The target was a DUF2599 domain-containing protein from Micrococcaceae.

Target sequence: MNSIYPITADPWLGVDLYTNVYISTGGDADGQGWKINATPTTWGKANRAPHIWFAHRDELKTKAGRWNESVQEQLYCHIAGYPRSLPEYNLESWRPVVNWSISLAKYRCNPYSGAIS

Starting antibody Fv, numbered sequentially along each chain: VH: DVQLQESGPSLVKPSQTLSLTCSVTGDSITSGVWSWIRKFPGNRLEYMGYVTYDGIIFYNPSLKSRISITRDTSKNQYYLDLNSVTTEDTATYYCANLLLIYWGQGTLVTVSA VL: DIVLTQSPATLSVTPGNSVSLSCRASQSISSYLHWYQQKSHESPRLLIKFASQRHSGIPSRFSGSGSGTDFTLSINSVETEDFGMYFCQQSSLLPFTFGGGTKLEIK

Backbone model:
Amino acid sequence: MNSIYPITADPWLGVDLYTNVYISTGGDADGQGWKINATPTTWGKANRAPHIWFAHRDELKTKAGRWNESVQEQLYCHIAGYPRSLPEYNLESWRPVVNWSISLAKYRCNPYSGAIS
Amino acid sequence: DVQLQESGPSLVKPSQTLSLTCSVTGDSITSGVWSWIRKFPGNRLEYMGYVTYDGIIFYNPSLKSRISITRDTSKNQYYLDLNSVTTEDTATYYCANLLLIYWGQGTLVTVSA
Amino acid sequence: DIVLTQSPATLSVTPGNSVSLSCRASQSISSYLHWYQQKSHESPRLLIKFASQRHSGIPSRFSGSGSGTDFTLSINSVETEDFGMYFCQQSSLLPFTFGGGTKLEIK
């Protein structure tokens, strides 16, 4: 790269919200699940307004190459309640589907098997 | 059981700051997520924002930079400040938990010259 | 913002009859739709959460249905204490939004 800041703008989104997205497995008790590990950029940490949540979802879904409703609600929970000092989101496919607001209020974004809404 | 109660002045002049307190009993404010909602004349409800147990804030973009939500964990209270009010801010103001299960009784704030 | 459109605006009913109230979302909200009752000079009271789950202590004559964009609150055999305002509210995306309300009044 010949520039300090080469920006490949997405005409719909502008800039990347996540800098490091990788998948790990075997973190659940049964070894059947997968986890998206995603580090928000400075831009991704600053841009958490509700109208940008779909941009967060679309970027992570593309970069991870896998998705389910559980990790989507976990993502929204992290955006809604993420402390700026916590640099990485860990979205775990094996967690039950719990609406992000319930998950934020009752489970700190980590709902477990048997969690109720 | 969690109980919430709003307090503050019932009359505020235009251009001033509307300031309300929510007193929470039956739970620590550091264990929950706490909201402000208002109801305008004519039965329109607006969700204003919240503060989390870690102090993370959401403000409804419709309020732009006029809104501030703060808390005092030693008093188990959280607060609403709404700057630069106009008569259009006349409403009944409610505090509630995030899930909107527990509501305060509501307090009518009139903005009038 | 997600717009919730409630209909009818007013519903007149004789006690003992059954009614249905409609809430329509401007985009899919899955089942993240909740119903509230508000009587004069009272705070909103949660009736139904997540489209169809009755909140603790709510009489069985209240029920909810729907998913996606179309939701219904049903009140079987309306009682005199049921008159008042009814609001739907969505928790799919921020900001949370409310419908414009349906007034349930005695015929």

None of these binders was made or assayed; all structures and binding effects are predictions.

## Design 1: VL Phe50Gln

The predicted interaction of the VL Phe50Gln variant gained strength over the starting Fv, which served as the first template. In CDR-L2, phenylalanine had rested against target Asn99, Ile102 and Ser117. Glutamine kept the Ile102 contact and hydrogen-bonded to Ser117, while VL Ser91 gained a hydrogen bond to target Asn99. A polar side chain appeared to suit this partly polar patch, enough to outweigh losses in CDR-H2 that included the salt bridge from VH Asp54 to target Arg108. This design became the template.

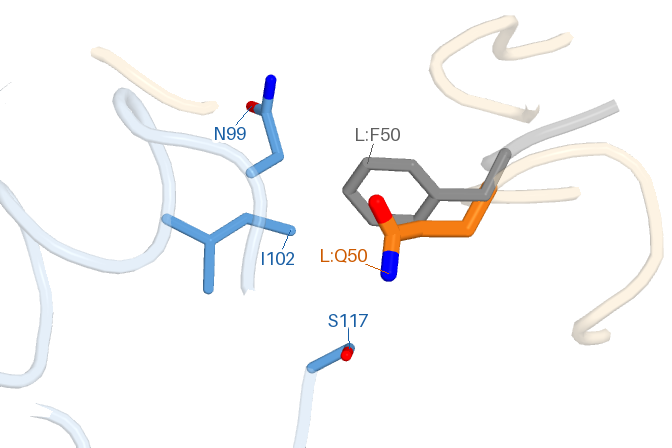
VL Phe50Gln, with the old side chain in gray, the new one in orange, and target Asn99, Ile102 and Ser117 in blue. Here and below, any dashes link polar atoms that lie close in one sampled model; the description keeps to bonds found in a majority of the models.

## Design 2: VH Tyr50Ile/VL Tyr32His

Where VH Tyr50Ile/VL Tyr32His was introduced, predicted affinity fell steeply. In the template, VH Tyr50 of CDR-H2 hydrogen-bonded to the backbone of target Ala80, and VL Tyr32 of CDR-L1 bonded to target Glu69 while lying against Glu73 and Asn99. The variant could not be placed reliably on the target, so loss of these bonds was only a plausible explanation.

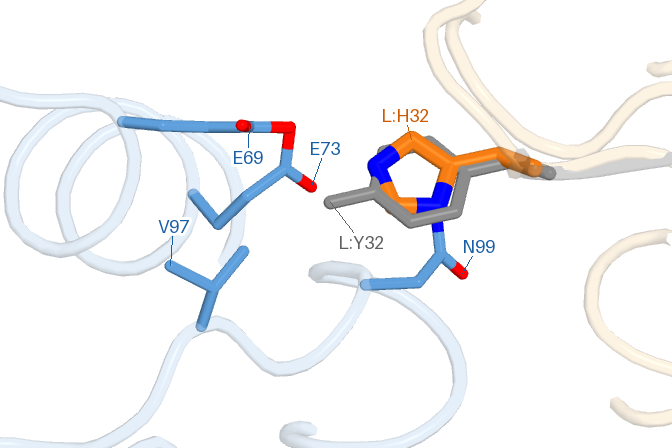
VL Tyr32His beside target Glu69, Glu73, Val97 and Asn99.

## Design 3: VH Tyr53Ala/VL Phe96Trp

VH Tyr53Ala/VL Phe96Trp was predicted to impair binding severely. VH Tyr53 in CDR-H2 had hydrogen-bonded to the backbone of target Leu104 and leaned on Arg108, whereas alanine made no lasting contact. In CDR-L3, tryptophan met target Trp100 and Ser101 as phenylalanine had. The contacts pointed to the missing tyrosine, although neither change was examined alone.

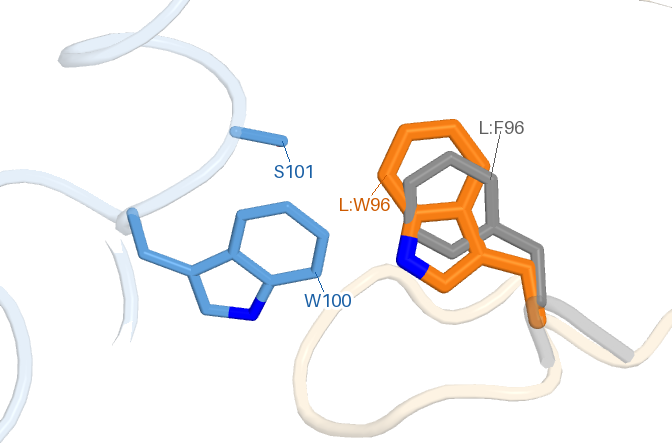
VL Phe96Trp beside target Trp100 and Ser101.

## Design 4: VH Leu98Trp

In terms of modelled binding, VH Leu98Trp made the binder far inferior to the template. This CDR-H3 leucine had sat against Ser101 and Leu104 on a target helix. No dependable binding arrangement emerged with tryptophan, perhaps because its large, rigid ring could not fit against the helix.

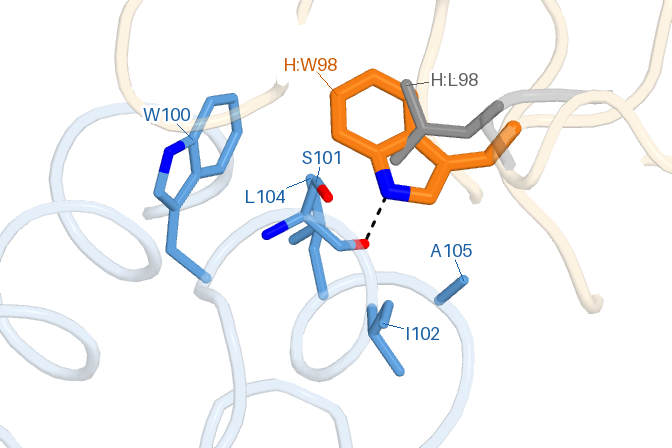
VH Leu98Trp with target Trp100, Ser101, Ile102, Leu104 and Ala105.

## Design 5: VH Tyr50Gln/VL Ser92Arg

Variant VH Tyr50Gln/VL Ser92Arg showed a large loss in computed affinity. VH Tyr50 had bonded to the backbone of target Ala80, and VL Ser92 in CDR-L3 had used its own backbone to bond to target Trp100. Arginine could in principle keep that bond, but might crowd so close an approach. The modelled complex was too uncertain to settle the cause.

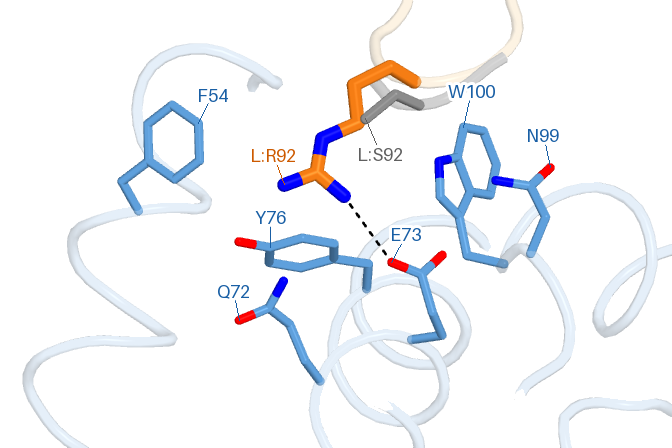
VL Ser92Arg among target residues including Phe54, Glu73, Tyr76 and Trp100.

## Design 6: VH Tyr50Val/Leu99Met

The modelled interaction of the VH Tyr50Val/Leu99Met variant lost strength against the template. Valine gave up the hydrogen bond to target Ala80 and found no stable contact in its place. In CDR-H3, methionine kept the leucine's contacts with target Ile102 and Ala105 but exchanged Ser101 for Lys106. The short, nonpolar valine seemed the likelier cause.

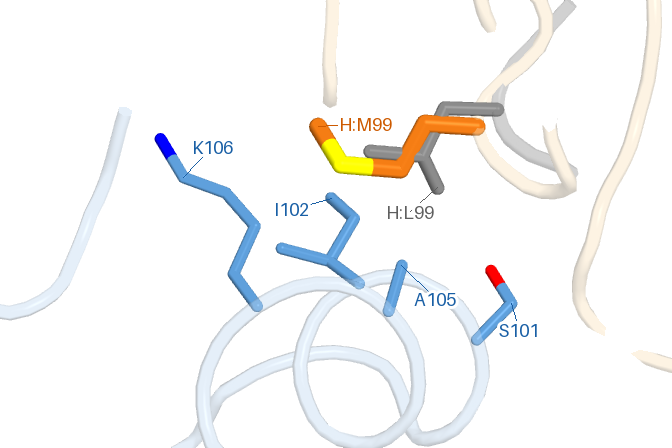
VH Leu99Met beside target Ser101, Ile102, Ala105 and Lys106.

## Design 7: VH Leu98Phe/VL Ser92Arg

With VH Leu98Phe/VL Ser92Arg in place, expected affinity dropped sharply. Both changes enlarged residues facing the same target helix, at Ser101 and Leu104 for VH Leu98 and at Trp100 for VL Ser92. As in the earlier designs that enlarged either one, no trustworthy complex was obtained. Crowding was a reasonable inference, but could not be assigned to one change.

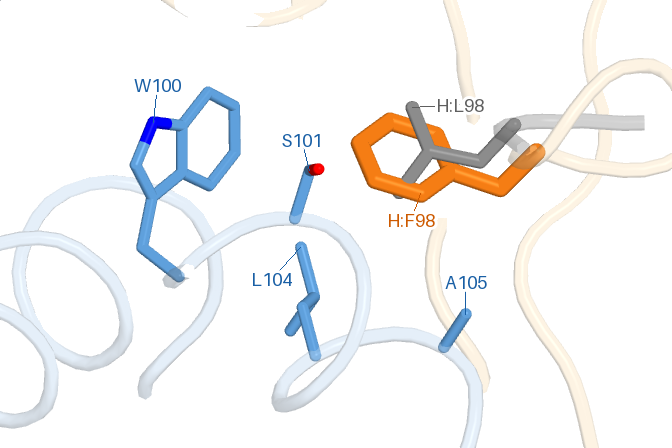
VH Leu98Phe with target Trp100, Ser101, Leu104 and Ala105.

## Design 8: VH Tyr50Lys/Thr52Gln

VH Tyr50Lys/Thr52Gln was computed to weaken binding greatly. Lysine retained the hydrogen bond to the backbone of target Ala80, and glutamine bonded to the backbone of target Gly81, which threonine had only grazed. However, neighbouring VH Tyr53 lost its bond to target Leu104. Satisfying Ala80 was thus insufficient, and the ring of VH Tyr50 or the seating of CDR-H2 may also have mattered.

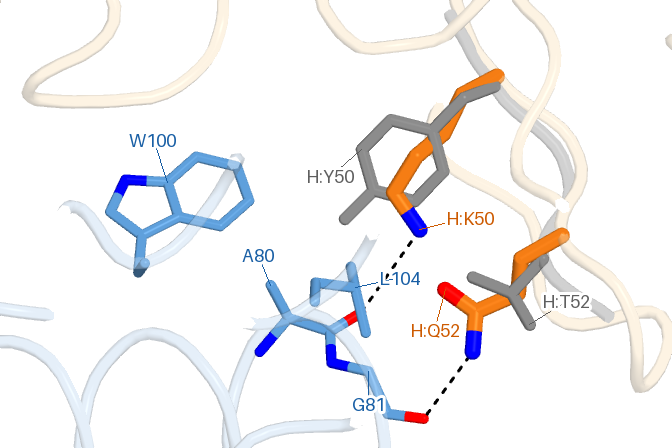
VH Tyr50Lys/Thr52Gln with target Ala80, Gly81, Trp100 and Leu104.

## Design 9: VH Gly32Asp/VL Leu94Ile

In predicted binding, VH Gly32Asp/VL Leu94Ile made the binder superior to the template. Aspartate in CDR-H1 brushed target Ala105, where glycine had made no consistent contact. Isoleucine in CDR-L3 kept the leucine's contacts with target Pro50, Trp53 and Trp100. Elsewhere, VH Tyr50, Tyr53 and Pro61 gained packing against target Ala80, Leu104 and Pro50, respectively. This suggested a closer overall fit, though neither change could be credited alone. Both were carried forward.

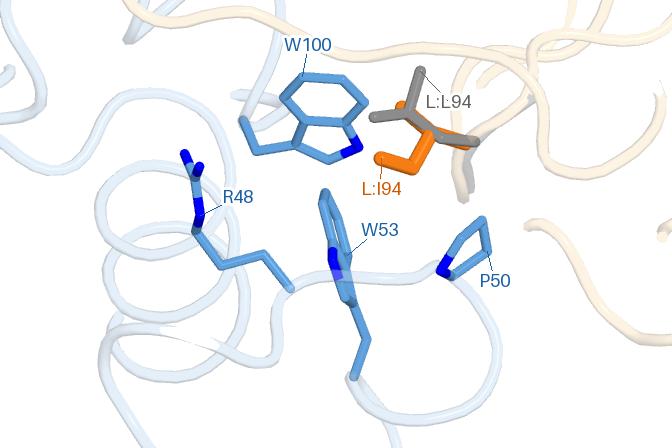
VL Leu94Ile beside target Arg48, Pro50, Trp53 and Trp100.

## Design 10: VL Ile94Ala/Pro95Asn

Variant VL Ile94Ala/Pro95Asn gave a gain in predicted affinity. Alanine stayed against target Trp53 and Trp100 but no longer reached Pro50, which asparagine contacted as proline had. VL Leu93 traded target Tyr76 for Trp53, and VL Phe96 lost target Ser101. The contacts did not readily explain the gain; a smaller side chain and removal of the constrained proline may have let CDR-L3 settle better. This design became the template.

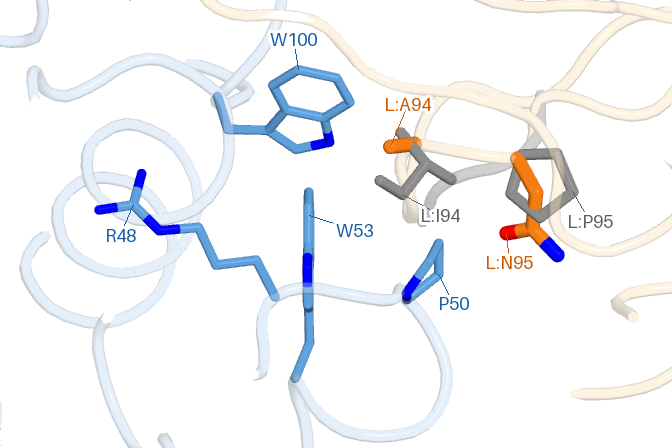
VL Ile94Ala/Pro95Asn with target Arg48, Pro50, Trp53 and Trp100.

## Design 11: VL Tyr32Leu/Gln53His

The computed interaction of the VL Tyr32Leu/Gln53His variant was weaker than that of the template. Leucine still touched target Asn99 but lacked the tyrosine's hydrogen bond to Glu69 and its packing against Glu73. Histidine in CDR-L2 lost the glutamine's bond to target Ser117. VL Ser30 and Ser91 also each lost a bond, to target Glu69 and Asn99 respectively, suggesting that this region relied on a connected polar network.

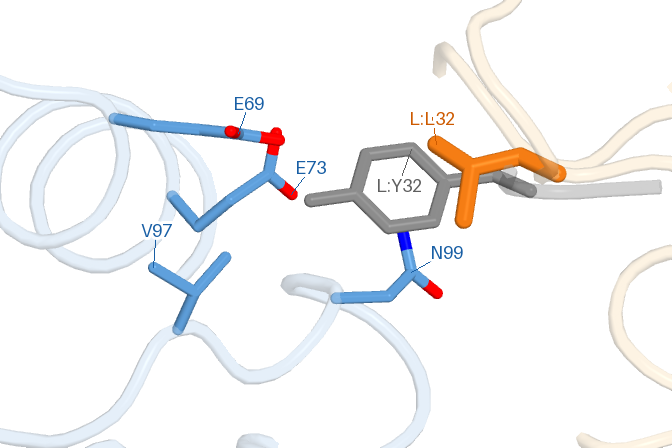
VL Tyr32Leu beside target Glu69, Glu73, Val97 and Asn99.

## Design 12: VH Tyr53Glu/VL Ala94Trp

Where VH Tyr53Glu/VL Ala94Trp was made, modelled affinity fell far below that of the template. Glutamate lost the tyrosine's backbone bond to target Leu104 and only skimmed Leu104 and Arg108, forming no salt bridge despite its complementary charge. Tryptophan reached target Pro50 and kept Trp53, but lost Trp100. Either change could have contributed.

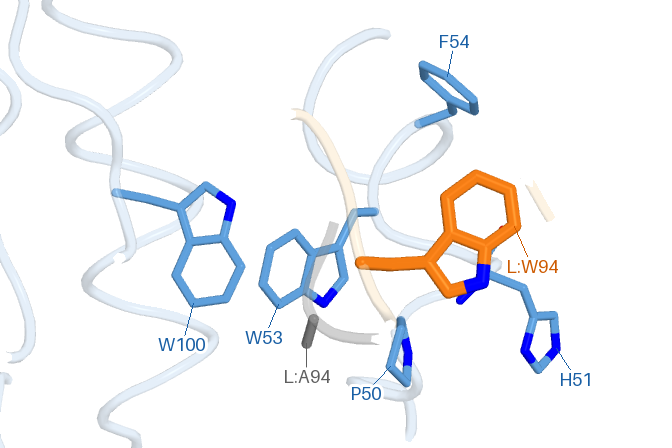
VL Ala94Trp with target Pro50, His51, Trp53, Phe54 and Trp100.

## Design 13: VL Ala94Trp

VL Ala94Trp alone was predicted to impair binding. Tryptophan added target Pro50 to the alanine's contacts with Trp53 and Trp100. However, VH Phe58 shifted from target Pro50 to Arg48, Ile79 and Ala80, and VL Ser30 lost its bond to target Glu69, so the added bulk seemed to disturb the surrounding fit. The loss was smaller than in design 12, implying that VH Tyr53Glu had done further harm there.

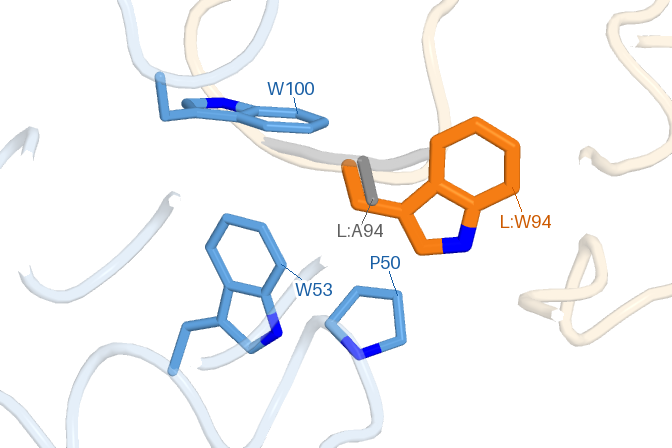
VL Ala94Trp beside target Pro50, Trp53 and Trp100.

## Design 14: VL Tyr32His/Gln50Tyr

In terms of expected binding, VL Tyr32His/Gln50Tyr left the binder inferior to the template. Histidine hydrogen-bonded to target Asn99 but no longer engaged Glu69 or Glu73. The new VL Tyr50 lay against target Asn99, Ile102 and Ser117, like the original phenylalanine, without the glutamine's bond to Ser117. VL Ser91 also lost the bond gained in design 1. Aromatic packing again appeared a poor substitute for these polar contacts.

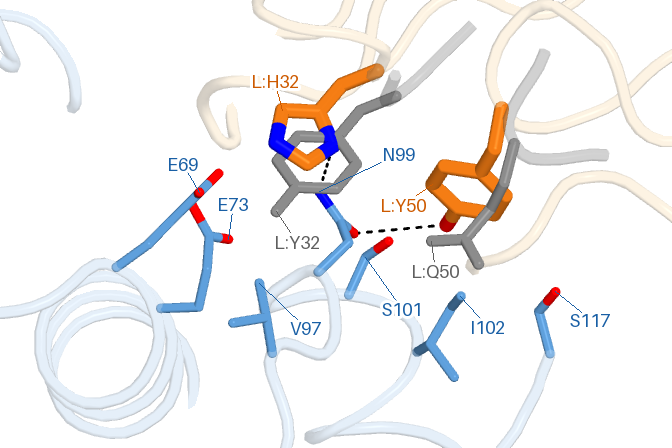
VL Tyr32His/Gln50Tyr among target residues including Glu69, Glu73, Asn99, Ile102 and Ser117.

## Design 15: VH Asp54Asn

Variant VH Asp54Asn showed essentially no change in computed affinity, and the template was kept. This CDR-H2 aspartate had made only glancing contact with target Pro83 and Arg108, and asparagine did the same with Gly81 and Pro83. With the salt bridge already absent, the charge apparently contributed little.

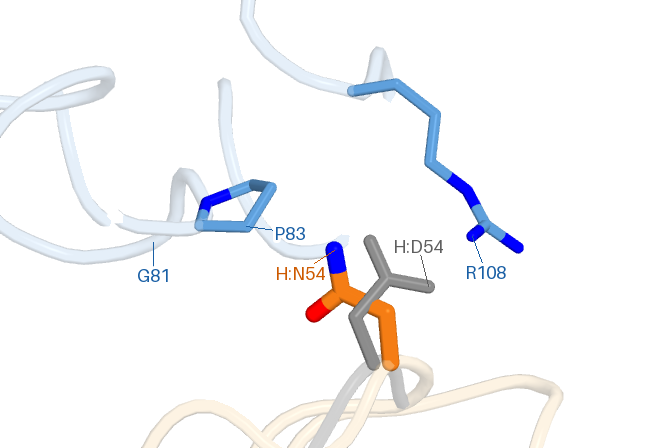
VH Asp54Asn beside target Gly81, Pro83 and Arg108.

## Design 16: VH Ile56His

The predicted interaction of the VH Ile56His variant kept roughly the strength of the template. In CDR-H2, isoleucine had rested on Gly81 and Pro83 of a target loop. Histidine kept both, added Tyr82 and hydrogen-bonded to the Ala80 backbone. The cost of stripping water from a polar ring may have offset these additions, and the change was not retained.

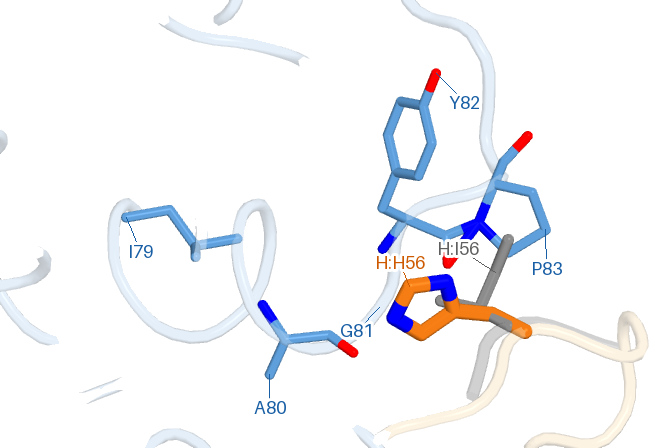
VH Ile56His with target Ile79, Ala80, Gly81, Tyr82 and Pro83.

## Design 17: VL Phe96Tyr

Where VL Phe96Tyr was made, predicted affinity was approximately preserved. Both rings lay against target Trp100, and the added hydroxyl found no hydrogen-bond partner on the target. VH Leu98 gained a contact with the same tryptophan, without evident benefit. The template was kept.

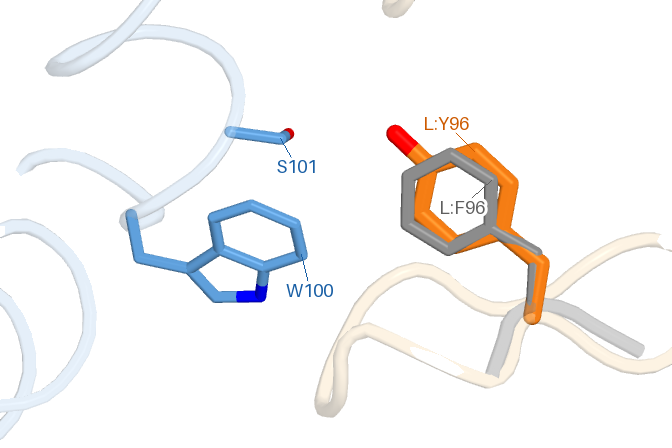
VL Phe96Tyr beside target Trp100 and Ser101.

## Final design

The best binder was design 10, which differed from the start by VH Gly32Asp and VL Phe50Gln/Leu94Ala/Pro95Asn. It was predicted to bind far better than the starting Fv, and its interface was modelled with confidence.

Final sequence: VH: DVQLQESGPSLVKPSQTLSLTCSVTGDSITSDVWSWIRKFPGNRLEYMGYVTYDGIIFYNPSLKSRISITRDTSKNQYYLDLNSVTTEDTATYYCANLLLIYWGQGTLVTVSA VL: DIVLTQSPATLSVTPGNSVSLSCRASQSISSYLHWYQQKSHESPRLLIKQASQRHSGIPSRFSGSGSGTDFTLSINSVETEDFGMYFCQQSSLANFTFGGGTKLEIK

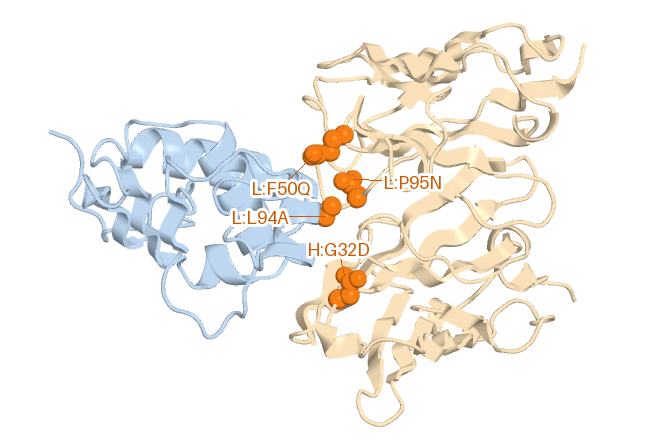
The whole final complex, with the target in pale blue, the binder in pale orange and the side chains that differ from the start as orange spheres.

## What the predictions favored

In VH, the predictions favored tyrosines at positions 50 and 53, which combined ring packing with hydrogen bonds to the target backbone at Ala80 and Leu104. Every design replacing either fared worse, although each carried a second change. Leucines at VH 98 and 99 covered the target helix from Ser101 to Lys106, while VH 54 and 56 tolerated asparagine and histidine, respectively, without gain.

In VL, they favored Tyr32 to reach target Glu69, and glutamine over an aromatic ring at position 50 to bond with target Ser117 alongside VL Gln53. Around target Trp100, the preferred arrangement kept the backbone bonds of VL Ser91 and Ser92, paired a small VL Ala94 with Asn95, and placed phenylalanine or tyrosine at VL 96.

The predictions argued against aromatic bulk at VH 98 and tryptophan at VL 94. Less certainly, since these appeared only in paired changes, they also disfavored arginine at VL 92 and shorter side chains at VL 32.